User: How can a binder grip a site that mixes a greasy beta-strand edge with acidic loops? The target is an ArsR family transcriptional regulator from Thermoproteota, possibly just one domain.

Target: MSLELSVVYEDNEVVVFKAPHDEELVELVHNYIKKKGRPVTWKELREVFGGIAGEDRLRKALHKLRERGLLIEVRGGIYATIDMPGAEKLLELMKKFKKLKKEHIEAVFGRIDTN

Starting 72-residue minibinder: DIFEIIYFLIKDVFAGKYSSKSLKQLLKLLRIFYKNGVRKMKVKEFRIDGISEDSVFLRNENGDVIIVKFKQ

Here is the predicted structure of the unmutated complex.
């Protein structure tokens, strides 16, 4: 994912960026997962957003999305948007199983890298 | 006072009053704290969220965030 940040200063030795404000970060994370159309892992989110947000800010963004009912944590460290194709199937499986296994998620969306 | 030095450097960064020399000084000071186990600190109204390999993340109380990234 290529995110363009506002450069506010640059020379031979440093670049200073203005990073997304907390709410902008929430929107960026939500749109990223929605555009993917499949569940994403915490590892993938760190790889995509680690250059613009520390882990605490990223975790808070995910928490806000979950509190707003926009994001489901399908199992620890795996996230899907509520409006994602296949989300209804995941919600049905979550009602049947206390905690989804990786194979349940992959049955709906195909293989997910969790390494 | 080392915290006052850090405070004024961060204040200058948010005000747009900085040079590569002052940004290097800020990163050097924060790396010393990071190596000594300080992962985060609050300096008056600013929060430092730690240091990655090449970057410092600076936040104010309004949620504005600035990234200082050193070129290799």

Expert: It has to satisfy backbone hydrogen bonds, cover nonpolar side chains and accommodate charge. Here the binder's fourth strand pairs with target V15, F17 and A19, while its second helix lies against target Y9 and E13. All structures and binding changes are computed predictions, not measurements.

User: How should the R59K, D64Y variant rank against the start?

Expert: Below it in predicted binding, so the start remains the running best. K59 keeps arginine's salt bridge to target D22, and position 64 makes no lasting contact either way. Elsewhere, binder K40 loses its bridge to target D56.

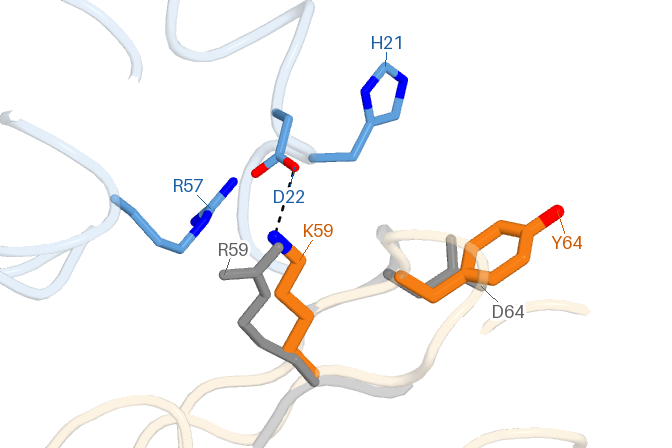
R59K and D64Y near target H21, D22 and R57, with old side chains gray, new ones orange and target residues blue. In every panel, a dashed line is a polar contact in that particular model; the text counts only contacts that most of the models share.

User: What is the expected effect of K24V with F57M?

Expert: Essentially none, so neither is kept. V24 gives up a salt bridge to target E13, and M57 covers target I52 and A53 but no longer G51. A new hydrogen bond from binder D49 to target G54 may compensate.

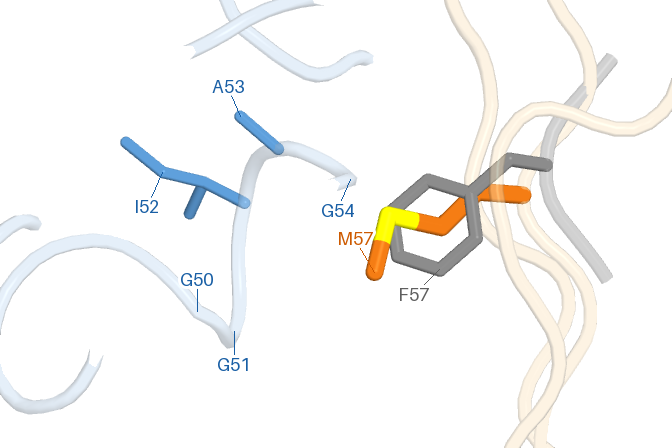
F57M beside target G50 through G54.

User: Is the F57W, K69R variant tighter or looser?

Expert: Tighter, as modelled, and it becomes the running best. R69 retains lysine's backbone pairing with target V15 and contact with F17, while W57 loses phenylalanine's hold on target G51 to A53. Binder S20 gains target E13 and binder I67 trades target I52 for L5, but the contacts don't clearly explain the gain.

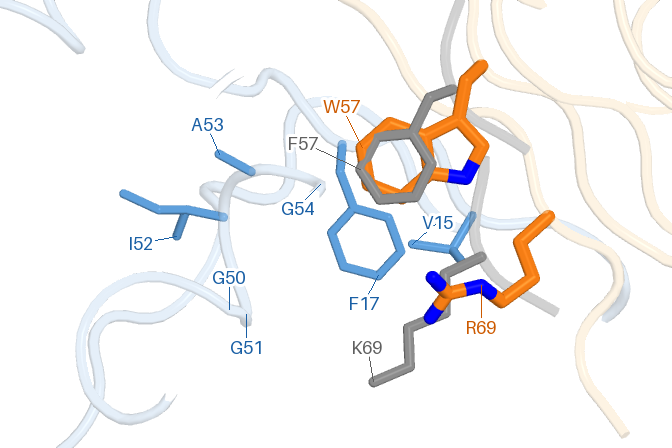
K69R and F57W with target V15, F17 and G50 through G54.

User: Any binding penalty from G63A with R69N?

Expert: Yes, a predicted penalty. N69 preserves arginine's contacts, but A63 loses the backbone hydrogen bond to target D22. Glycine may allow a backbone shape that alanine resists.

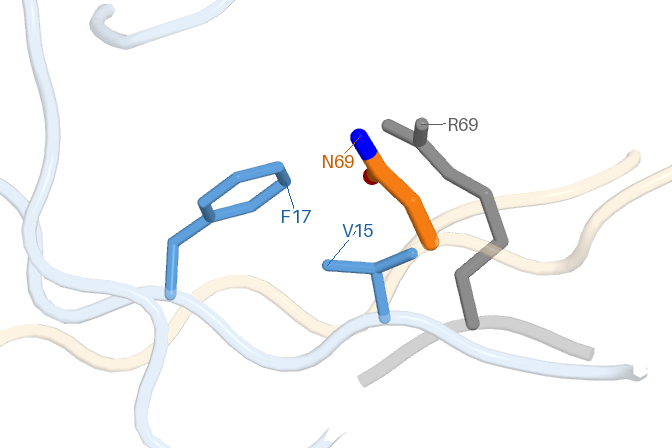
R69N beside target V15 and F17.

User: How do Y18L, L23K and I66L change affinity?

Expert: They probably lower it, by the prediction. Y18 and L23 cover a nonpolar patch around target Y9 and V16; their replacements let go, and the binder shifts. L66 gains contact with target V16 and K18, apparently too little to offset removing a ring and introducing a charge.

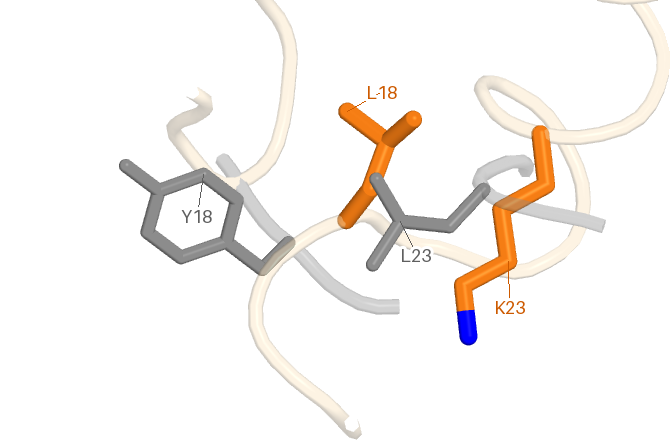
L23K and Y18L, with the old binder laid onto the new pose.

User: K24R, L27F, I67T and K71D: good idea or bad for binding?

Expert: Bad; predicted binding drops sharply, with no reliable placement of the binder. In the running best, K71 bridges to target E10 and I67 rests on target L5 and F17. Aspartate could repel that acidic loop and threonine offers less nonpolar surface, but no mutation is isolated.

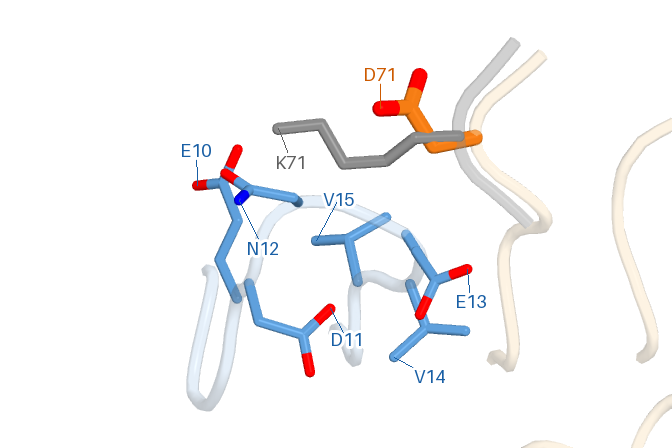
K71D laid onto the earlier pose, beside target E10 through V15.

User: Where does R59I, V65T, I66H rank?

Expert: Below the running best, as computed. I59 cannot keep the salt bridge to target D22, and T65 stays paired with target A19 but leaves target R57. These losses may outweigh H66 settling against target V16.

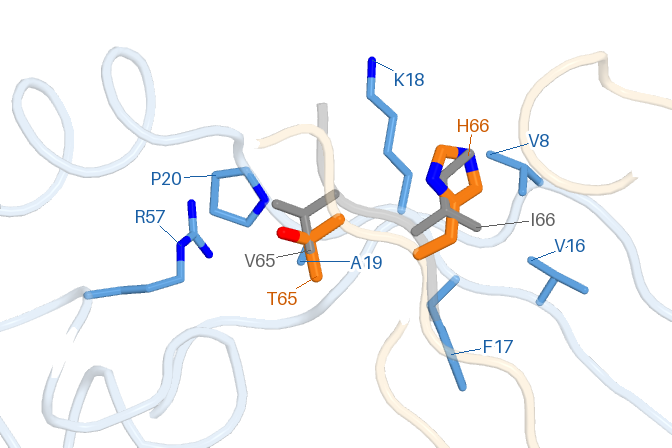
V65T and I66H with target V8, V16 through P20, and R57.

User: What should I expect from Y18F, D49E, R59Q and I66F?

Expert: They are expected to enhance binding, and all carry forward. F18 keeps tyrosine's packing, while F66 reaches target V8, V16 and K18, where isoleucine only grazes the strand. Neutral Q59 hydrogen-bonds to target D22 without putting a positive charge beside target R57. Fuller packing and that relief plausibly outweigh E49 approaching the like-charged target D56.

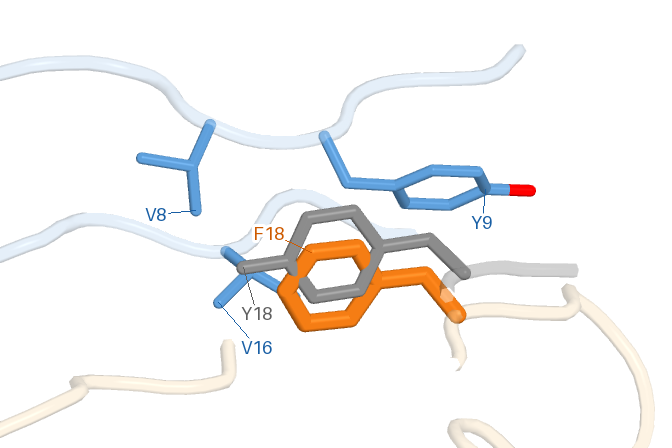
Y18F against target V8, Y9 and V16.

User: Tighter or looser with S19L, S20Q and W57F?

Expert: Looser, in the prediction. Q20 loses serine's hydrogen bonds to target Y9 and D11, the binder moves, and its F18 leaves the nonpolar patch. F57 covers more of target G51 to G54, evidently without making up the difference.

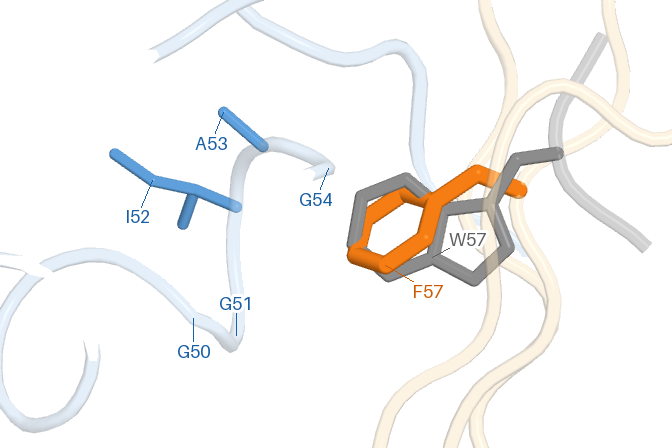
W57F beside target G50 through G54.

User: Is there a penalty for S20K with D64E?

Expert: Yes, a computed one. K20 exchanges serine's hydrogen bond to target D11 for one to N12 and a salt bridge to E13, and E64 bridges to target K18. Binder N62 loses its bond to target H21, but the contacts don't readily explain the decline.

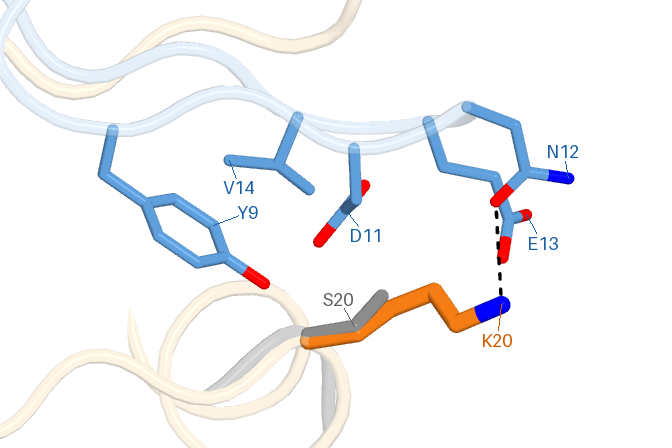
S20K with target Y9 and D11 through V14.

User: What do K40S and F70L do to affinity?

Expert: They are predicted to lower it. S40 replaces a salt bridge to target D56 with a hydrogen bond, and L70 only brushes target V14, where phenylalanine sits snugly. New salt bridges elsewhere seem not to repay this.

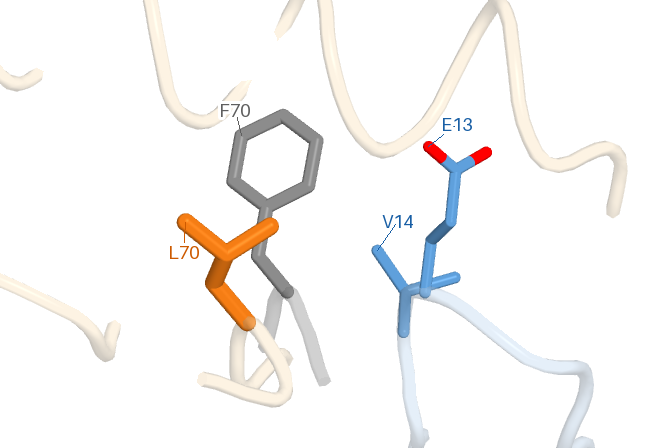
F70L near target E13 and V14.

User: S20K with V65A: good idea or bad?

Expert: Bad; modelled binding drops. K20 touches target E13 but lacks serine's hydrogen bonds. A65 keeps its backbone pairing while losing side-chain contact with target A19 and R57, and binder F18 and L23 partly leave their patch.

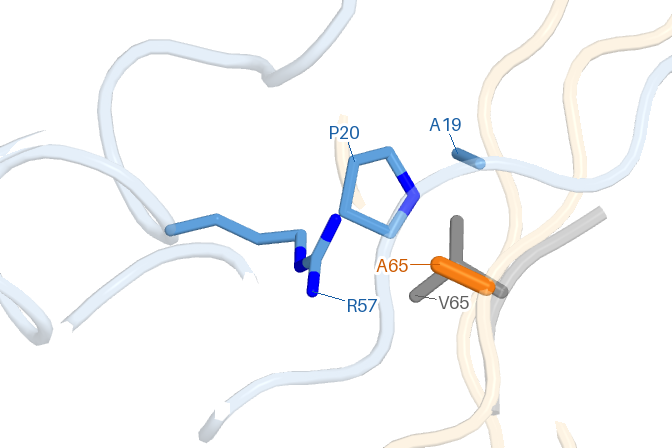
V65A near target A19, P20 and R57.

User: How does S20K, V65A, V68I rank?

Expert: Above the running best in predicted binding, and it takes over. Only V68I separates it from the previous variant, so that mutation earns the credit in this background. Like valine, I68 rests on target V16, and its extra carbon may seat the binder better. K20 now bonds to target Y9, N12 and E13, and binder E49 engages target G54 and R57.

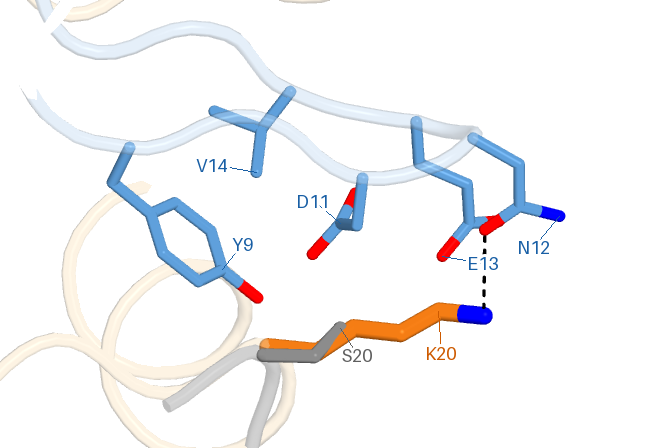
S20K beside target Y9 and D11 through V14.

User: What effect is expected from Q59I with D64E?

Expert: They are expected to diminish binding greatly. I59 still touches target R57 but cannot hydrogen-bond to target D22, and E64 forms no bridge here. Binder F18 also loses target V8 and V16, suggesting that the disturbance spreads.

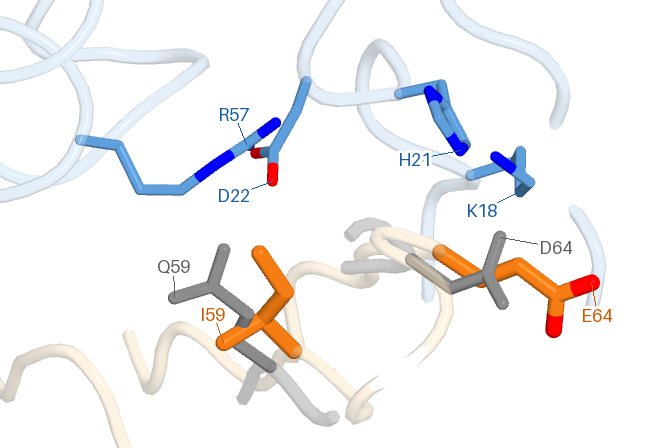
Q59I and D64E with target K18, H21, D22 and R57.

User: Is L27I, Q59E, I68V tighter or looser?

Expert: Much looser, as predicted. E59 bridges to target K60 but drops the bond to D22, a fellow acid. V68 still meets target V16, yet binder F18 comes off its patch, which fits isoleucine helping to seat that face.

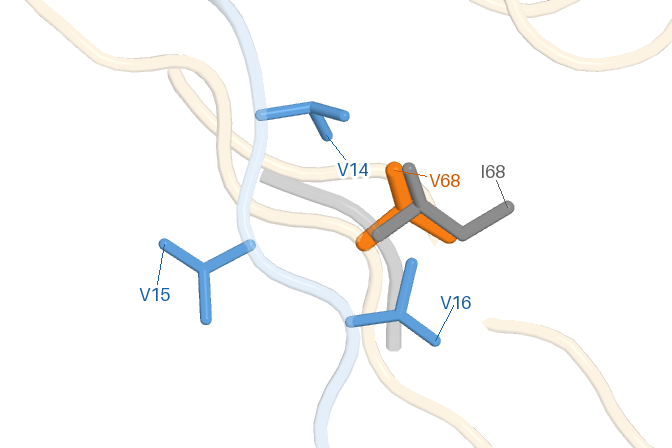
I68V beside target V14, V15 and V16.

User: Any penalty from E49K, G63S and F70Y?

Expert: Yes, a large predicted one. K49 loses glutamate's hydrogen bonds to the backbone of target G54 and R57, plausibly because lysine cannot accept them. S63, like alanine earlier, loses the pairing with target D22. Position 70 stays marginal.

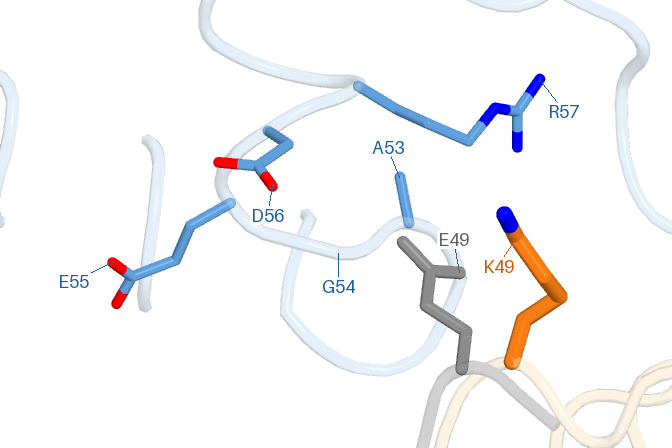
E49K near target A53 through R57.

User: How do K20H, W57Y and A65I affect affinity?

Expert: They probably lower it steeply, as modelled. H20 hydrogen-bonds to the acidic loop but lacks the salt bridge to target E13. Y57 leaves target G51 to A53, which tryptophan covers in the running best. I65 adds contact with target A19 and R57, perhaps displacing binder E49, which loses its bond there.

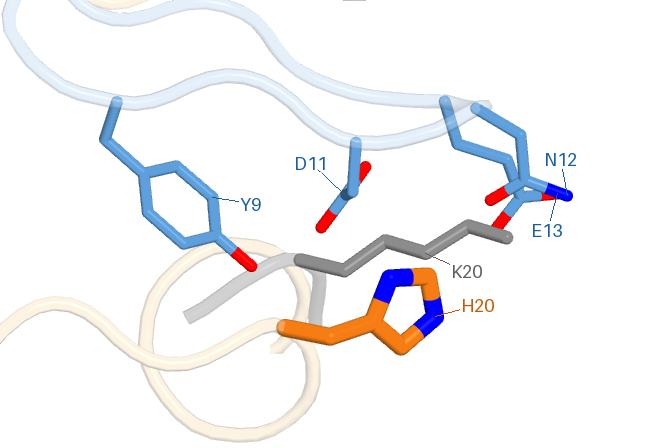
K20H with target Y9, D11, N12 and E13.

User: E49V, N62I and I68W: good or bad for binding?

Expert: Bad; computed binding falls a long way. V49 forfeits glutamate's hydrogen bonds, while I62 keeps the backbone bond to target H21. W68 still contacts target V16, but its bulk may be why binder F18 comes away.

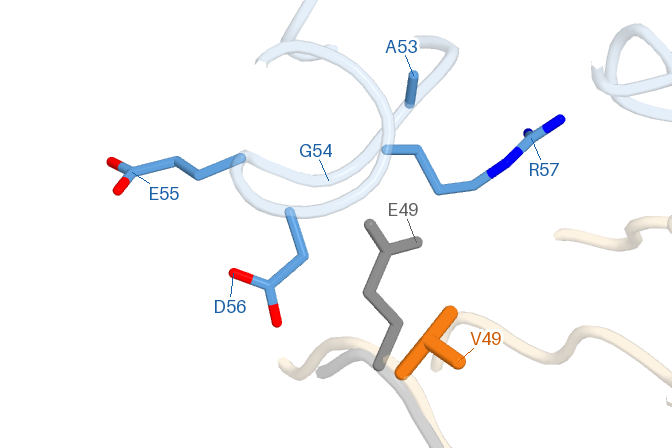
E49V near target A53 through R57.

User: Where does S19F, L23F, L27A, A65S rank?

Expert: Far below the running best, by prediction. F23 holds only target V14, where leucine also covers Y9 and V16, and binder positions 19 and 27 lose their light contacts. S65 adds a hydrogen bond to target R57, apparently small compensation.

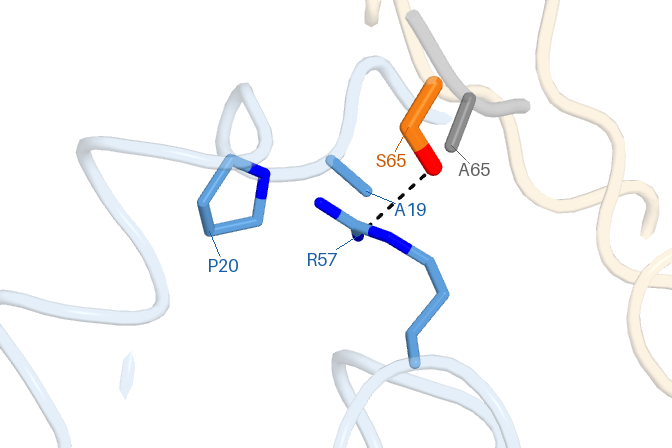
A65S near target A19, P20 and R57.

User: Which design is best overall, and what does this target want?

Expert: The S20K, V65A, V68I variant, which also inherits F57W, K69R, Y18F, D49E, R59Q and I66F. Its predicted binding is far better than the start's, with a confidently modelled interface.

Final design: DIFEIIYFLIKDVFAGKFSKKSLKQLLKLLRIFYKNGVRKMKVKEFRIEGISEDSVWLQNENGDAFIIRFKQ

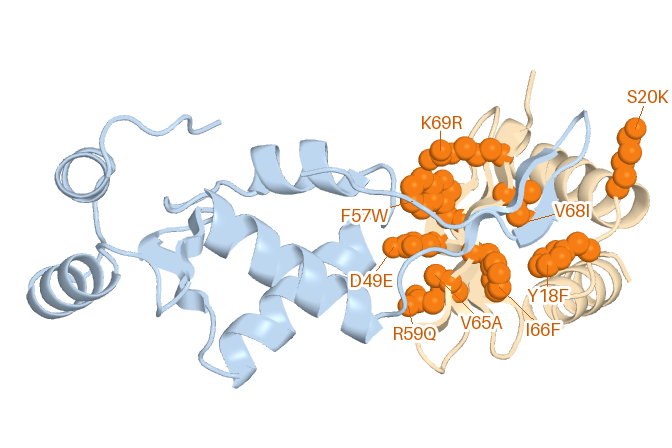
The final complex, target pale blue and binder pale orange, with side chains that differ from the start as orange spheres.

The predictions favor backbone pairing from binder G63, A65, I67, R69 and K71 to target D22, A19, F17, V15 and E13. Beside that strand, they favor fitted nonpolar side chains around target V16: rings at binder 18 and 66, leucine at 23 and isoleucine at 68.

At the edges, they favor lysines at binder 20, 24 and 71 facing target E10 and E13, although K20 succeeds only alongside I68. The best design also has a neutral hydrogen-bonding side chain at 59 for target D22, and glutamate at 49 for the target backbone.

Because mutations come in groups, the cautions are inferences: avoid replacing glycine at binder 63, putting charge at 23, an acid at 71, an acid or isoleucine at 59, or great bulk at 68. Added salt bridges often accompany weaker predicted binding, so preserving the strand pairing and nonpolar patch comes first.